Client: The target is a putative ATP-dependent zinc protease domain-containing protein from Balneolaceae: MQTENRKPVIGRLEKIDLPDLSIRNLDAKIDTGAYTSSLHCHRIELFQNKGVLWVRFHVLDPKHPEYEEIEFRSPVHRIKSVKSSNGRAEERVIIEQKAIFNGESGRIQLSLTDRSEMKYPVLIGRRFIKNRFVVDVSKKYLSQSIK

The starting nanobody, numbered sequentially, is: EVQLVESGGGLVQPGGSLRLSCAASGRTSGIIYEAWYRQAPGKGRELVAGISVTGYTDYADSVKGRFTISRDNAKNTLYLQMNSLRPEDTAVYYCAAIGLSPSSSGSSGRKPSTYWGQGTLVTVSS

The two are predicted to dock like this:
């Protein structure tokens, strides 16, 4: 008997749009081991605009084949201090953005990270997928059939 | 919680000088940016000058070369030295600070908030 609770199935890799940044078709790895989603960035800088704290950044890094020399800006949602594997404190900027994912509009919180080891520009964590999706790790890009 | 109190406003003739002060009290350790804004009658509030915790400064084009922002970290006091004052500089001047809240949990991070002073009136008139 099928359940009444029919969450859409997504694959281990999907695409996401961030329309307020004019970013489309961004590769995203689903990472159920992480709570907060992350965005691979470089040149992450804080600034003030009209009394509000903002961040400017570039998506990916110059070595990445899809890197473009485009500066993006967003209000800062939060700043979180985290410890790296060597025990040193690291400040991470969190932004909140409109997202279009699997044909649905929503809000996503993104931790801005400058990690060259990230293969995909976005990692989507449990905060975004919880109560909304089921992940089939054997599949990729299931959301593309909705377009 | 951050409290900001401005002082040093007053009436001055064109070409004159004033120095504004903004004393900060309360939880000042989280402040990462400070600024002076002004609001002339019938107009919106505009940035005059800003200074980051690292000392980077920024100025509105209309005040460059005439106004200087500075900070005394020991006194938790922000200053605006205003020289060569013009009638169009007449406004209520506001001190502002951007501070990070104390984290309610390590996983949530610290939210930036903006704090404002009450304002001090500067009138430039003959």

Consultant: All structures and binding effects here are computed predictions, not experimental measurements.

Client: What happens if binder lysine 111 changes to glutamine and proline 112 to isoleucine, both in CDR3?

Consultant: The mutant ranks far worse than the start. Originally Lys111 lies against target Arg78, and Pro112 against target Leu53 and Val76. The mutant cannot be placed reliably, so its contacts are unknown.

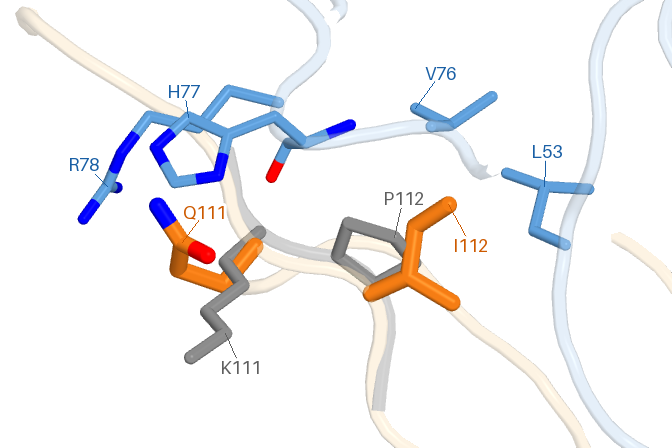
Lysine 111 to glutamine and proline 112 to isoleucine on the earlier pose near target Leu53, Val76 and Arg78, with old side chains gray, new ones orange and target residues blue. Only one of the repeated predictions is pictured each time, with dashes for its possible hydrogen bonds; some don't hold up in repeat predictions, and the text doesn't count them.

Client: And glycine 106 to arginine with arginine 110 to glycine, in the same loop?

Consultant: The calculation strongly disfavors them. Gly106 only grazes target Lys80, whereas Arg110 pairs backbones with target Ile79 and forms a salt bridge with Glu91. No dependable pose emerges; glycine at 110 may make the loop too flexible.

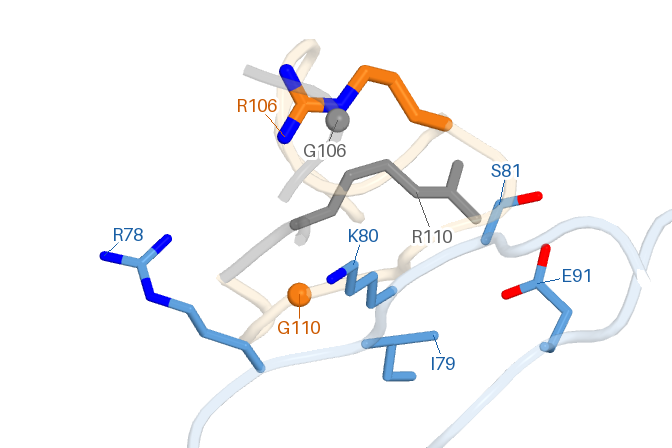
Glycine 106 to arginine and arginine 110 to glycine on the earlier pose, near target Ile79, Lys80 and Glu91.

Client: What about serine 108 to threonine with arginine 110 to leucine?

Consultant: This ranks about level with the start, which stays the current lead. The pose differs: Leu110 pairs backbones with target Leu46 instead of Ile79 and rests against Leu46, Phe47 and Gln48. Position 108 trades a glancing contact with target Arg78 for a hydrogen bond to Arg56.

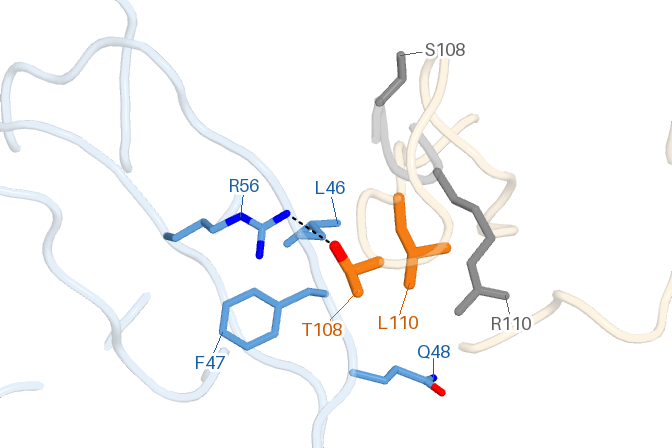
Serine 108 to threonine and arginine 110 to leucine near target Leu46 and Arg56, with the old binder overlaid on the new pose.

Client: Serine 108 to glutamine and glycine 109 to tryptophan?

Consultant: They are predicted to weaken binding greatly. Gly109 hydrogen-bonds through its backbone to target Arg78. Tryptophan may be too bulky there, but without a trustworthy pose that is conjecture.

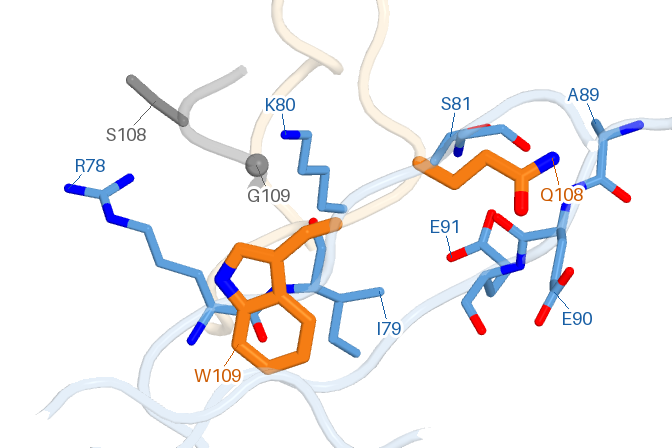
Serine 108 to glutamine and glycine 109 to tryptophan on the earlier pose, near target Arg78, Lys80 and Glu91.

Client: How about isoleucine 98 to threonine and glycine 109 to glutamate, also in CDR3?

Consultant: This mutant scores above the start and becomes the current lead. Thr98 keeps isoleucine's contact with target Leu53 and hydrogen-bonds to Gln48, where isoleucine only packs. Glu109 lies against target Arg78, Lys80 and Ile94 and forms a salt bridge with Arg127, so an acid plausibly suits this basic patch. Binder Ser108 now contacts target Lys80, while Ser107 loses its bond there. Either mutation could be responsible.

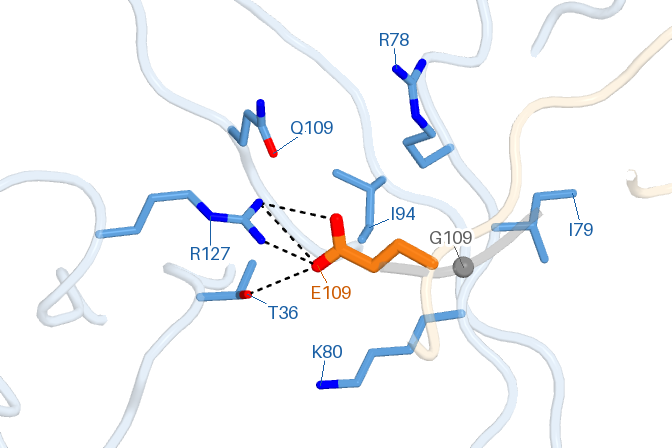
Glycine 109 to glutamate among target Arg78, Lys80, Ile94 and Arg127.

Client: Aspartate 58 to serine in CDR2, with leucine 100 to threonine in CDR3?

Consultant: That scores far below the current lead. Asp58's salt bridge with target Arg56 and Leu100's packing against target Ile79 both dwindle to marginal contacts. Binder Arg110 also loses its salt bridge, and framework Tyr37 its bond to target Gly51. Small polar residues apparently cannot replace the charge and hydrophobic surface.

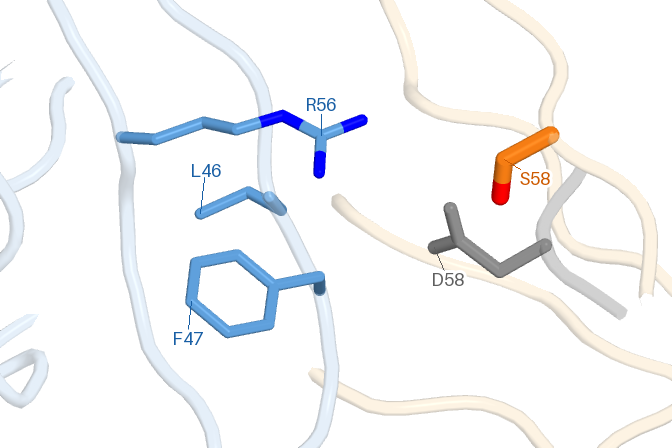
Aspartate 58 to serine near target Arg56.

Client: Tyrosine 33 to leucine in CDR1, with arginine 110 to tryptophan?

Consultant: Predicted binding is much weaker. Tyr33 spans target Leu46, Phe47, Gln48 and Leu53, while Arg110 holds target Ile79 and Glu91. The mutant has no credible placement, perhaps because two anchors change together.

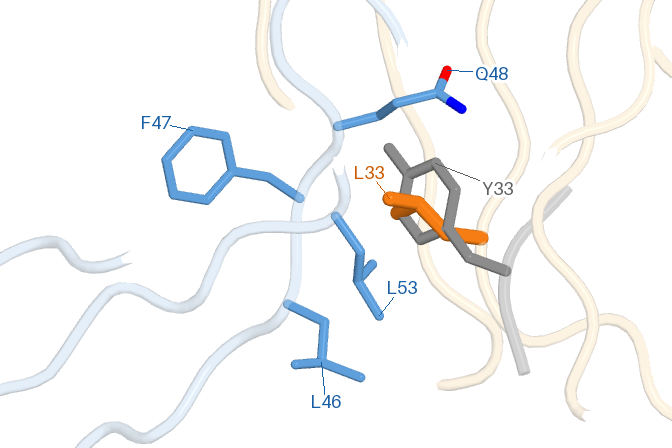
Tyrosine 33 to leucine beside target Leu46, Phe47, Gln48 and Leu53.

Client: What of isoleucine 32 to valine in CDR1 and valine 53 to lysine in CDR2?

Consultant: The calculation favors them, and both join the current lead. Position 32 moves from target Leu53 and Ile79 to Leu46, remaining in hydrophobic company. Binder residue 53 has no lasting target contact before or after, so the contacts do not clearly explain the gain.

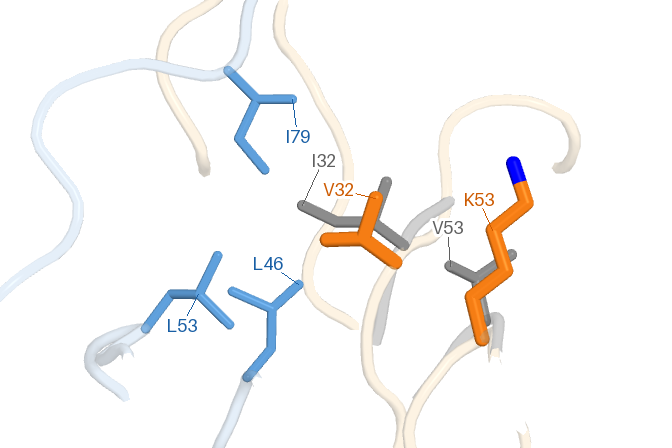
Isoleucine 32 to valine and valine 53 to lysine, with target Leu46, Leu53 and Ile79.

Client: Glycine 30 to serine in CDR1, with lysine 111 to proline?

Consultant: The ranking hardly moves, and neither is kept. Position 30 still has no stable contact, and proline rests against target Arg78 as lysine does, suggesting that charge is dispensable at 111. Binder Lys53 gains a salt bridge with target Glu91, while binder Thr114 loses its bond to target Gly51.

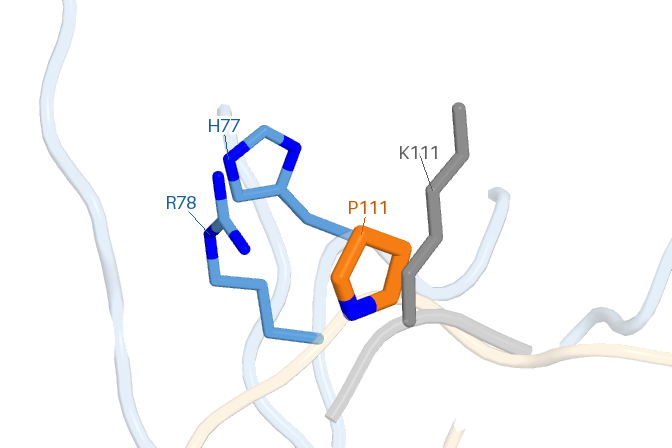
Lysine 111 to proline beside target His77 and Arg78.

Client: In CDR3, serine 104 to aspartate and serine 108 to asparagine?

Consultant: Predicted binding is essentially unchanged, so the current lead stands. Asn108 preserves serine's contact with target Lys80 and backbone bond with Ser81. Position 104, previously unengaged, gains a salt bridge with target Arg78. Such exposed charge pairs may barely repay the cost of shedding water.

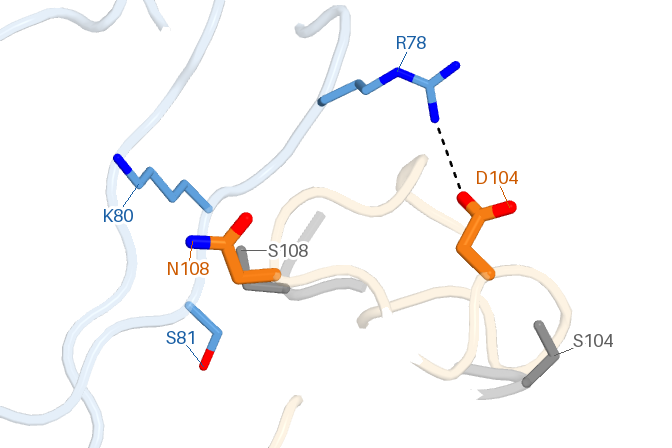
Serine 104 to aspartate and serine 108 to asparagine near target Arg78, Lys80 and Ser81.

Client: Tyrosine 56 to aspartate in CDR2, with alanine 96 to leucine in CDR3?

Consultant: This mutant ranks far worse and has no convincing pose. Tyr56 lies against target Glu45 and hydrogen-bonds to Arg56, while Ala96 just brushes target Gln48. Aspartate might repel Glu45, or leucine might crowd the base of the loop.

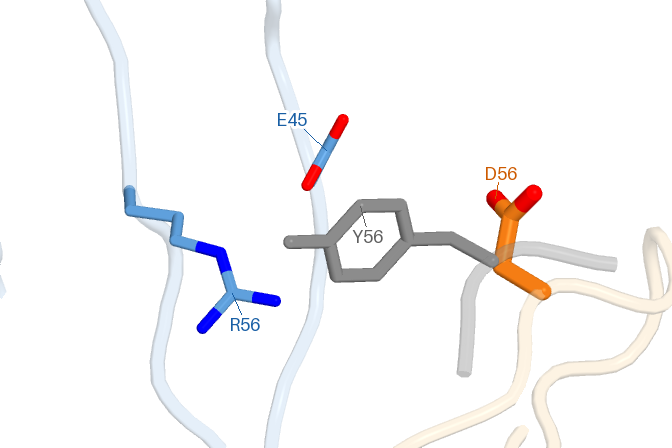
Tyrosine 56 to aspartate near target Glu45 and Arg56.

Client: How do serine 52 to lysine in CDR2 and leucine 100 to phenylalanine fare?

Consultant: They are heavily disfavored by the calculation. Ser52 skims target Glu45 and Leu46, and Leu100 sits against target Ile79. The larger replacements may not fit, though the pose is too uncertain to tell.

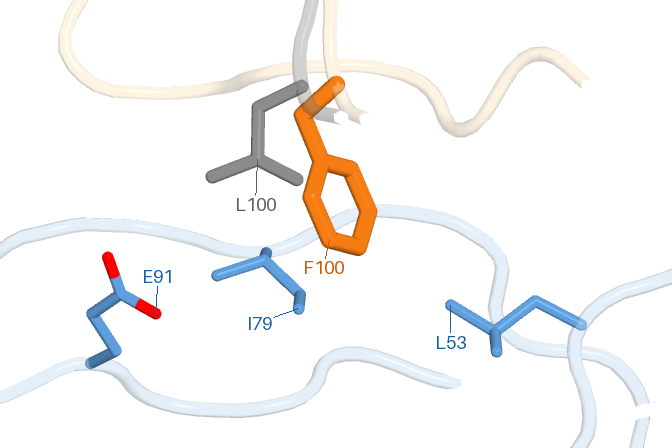
Leucine 100 to phenylalanine near target Leu53, Ile79 and Glu91.

Client: Tyrosine 33 to valine with tyrosine 56 to tryptophan?

Consultant: The mutant scores level with the current lead and is not kept. Val33 reaches the same target residues as tyrosine, so a ring seems unnecessary there. Trp56 hydrogen-bonds to target Glu45 instead of Arg56.

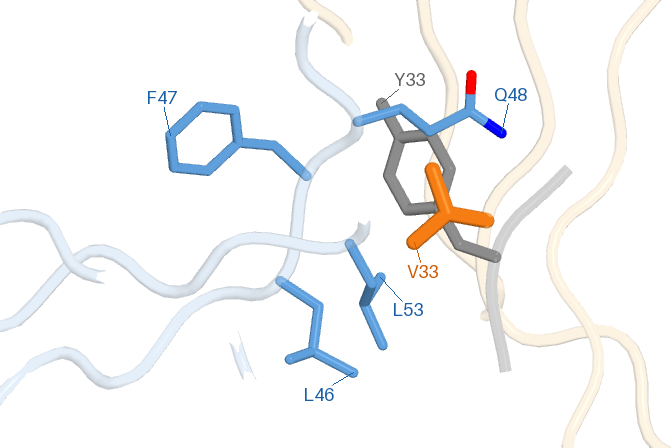
Tyrosine 33 to valine beside target Leu46, Phe47, Gln48 and Leu53.

Client: And valine 32 to tyrosine with arginine 110 to methionine?

Consultant: These are predicted to weaken binding sharply. Tyr32 adds target Leu53 to its contacts, and Met110 keeps the backbone bond with target Ile79 while lying along Ile79, Lys80 and Ser81. But the pose shifts, and binder Tyr33 loses target Leu46, Phe47 and Leu53, which probably outweighs the gains.

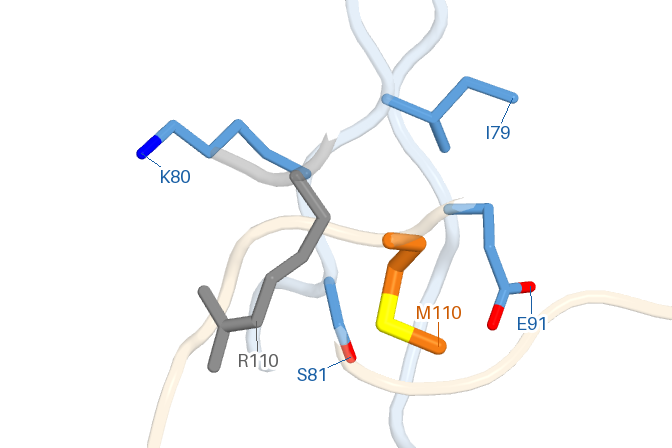
Arginine 110 to methionine near target Ile79, Lys80, Ser81 and Glu91.

Client: Tyrosine 56 to serine with serine 108 to glycine?

Consultant: This ranks better and becomes the current lead. Ser56 gives up tyrosine's packing and hydrogen bond, only grazing target Glu45 and Arg56. Gly108 likewise retains just faint contact with target Lys80 and Ser81, while binder Ser107 regains its backbone bond to Lys80. Glycine may let the loop settle, but the contacts explain little.

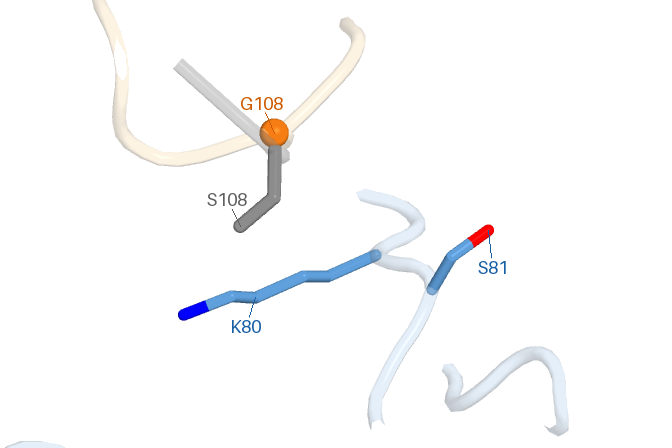
Serine 108 to glycine beside target Lys80 and Ser81.

Client: Serine 105 to aspartate and serine 107 to asparagine, in CDR3?

Consultant: The calculation shows no clear preference, so neither is kept. Position 105, previously unengaged, brushes target Arg78. Asn107 retains the backbone bond to target Lys80 and adds contact with target Tyr35.

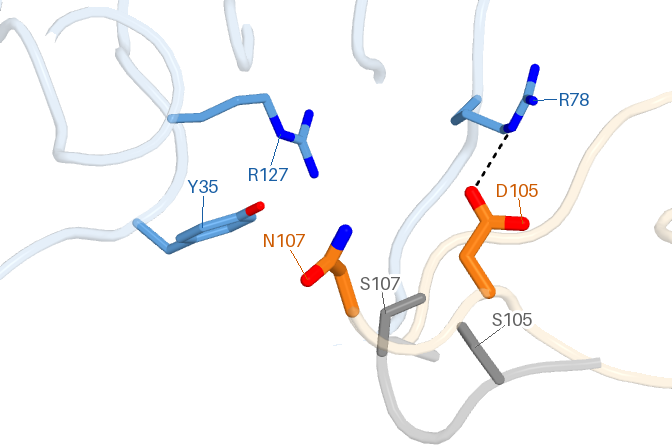
Serine 105 to aspartate and serine 107 to asparagine near target Tyr35, Arg78 and Arg127.

Client: Which design is best overall?

Consultant: The one carrying Val32, Lys53, Ser56, Thr98, Gly108 and Glu109, which ranks far better than the start and has a confidently predicted interface: EVQLVESGGGLVQPGGSLRLSCAASGRTSGIVYEAWYRQAPGKGRELVAGISKTGSTDYADSVKGRFTISRDNAKNTLYLQMNSLRPEDTAVYYCAATGLSPSSSGSGERKPSTYWGQGTLVTVSS

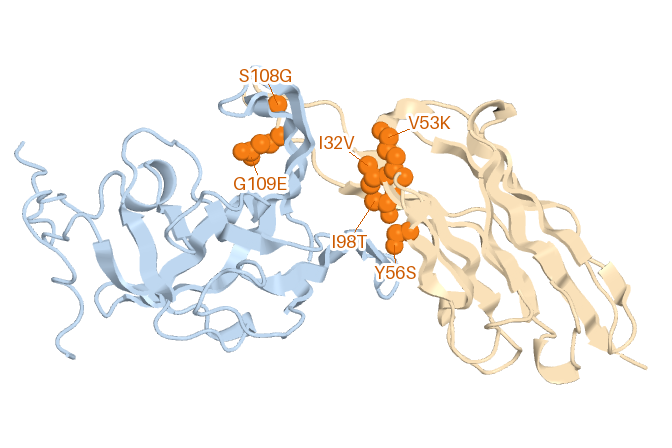
The final complex, with the target pale blue, the binder pale orange and side chains that differ from the start as orange spheres.

Client: What does this target want from a binder?

Consultant: The predictions favor hydrophobic cover for target Leu46, Phe47, Leu53 and Ile79, shared among binder Val32, Tyr33, Leu100 and Pro112. They favor acids at binder positions 58 and 109, facing target Arg56 and Arg127, and hydroxyl groups at 37 and 98 for target Gln48. The backbone at binder positions 107 and 110 secures CDR3 to target Lys80 and Ile79, while small residues suffice at 56 and 108.

Because the mutations come in pairs, individual effects remain inferences. Still, the predictions caution against added bulk at 32, 52, 96 or 100, tryptophan at 109, an acid at 56, and losing Asp58 and Leu100 together. They also favor keeping Arg110, since most mutants replacing it rank far worse.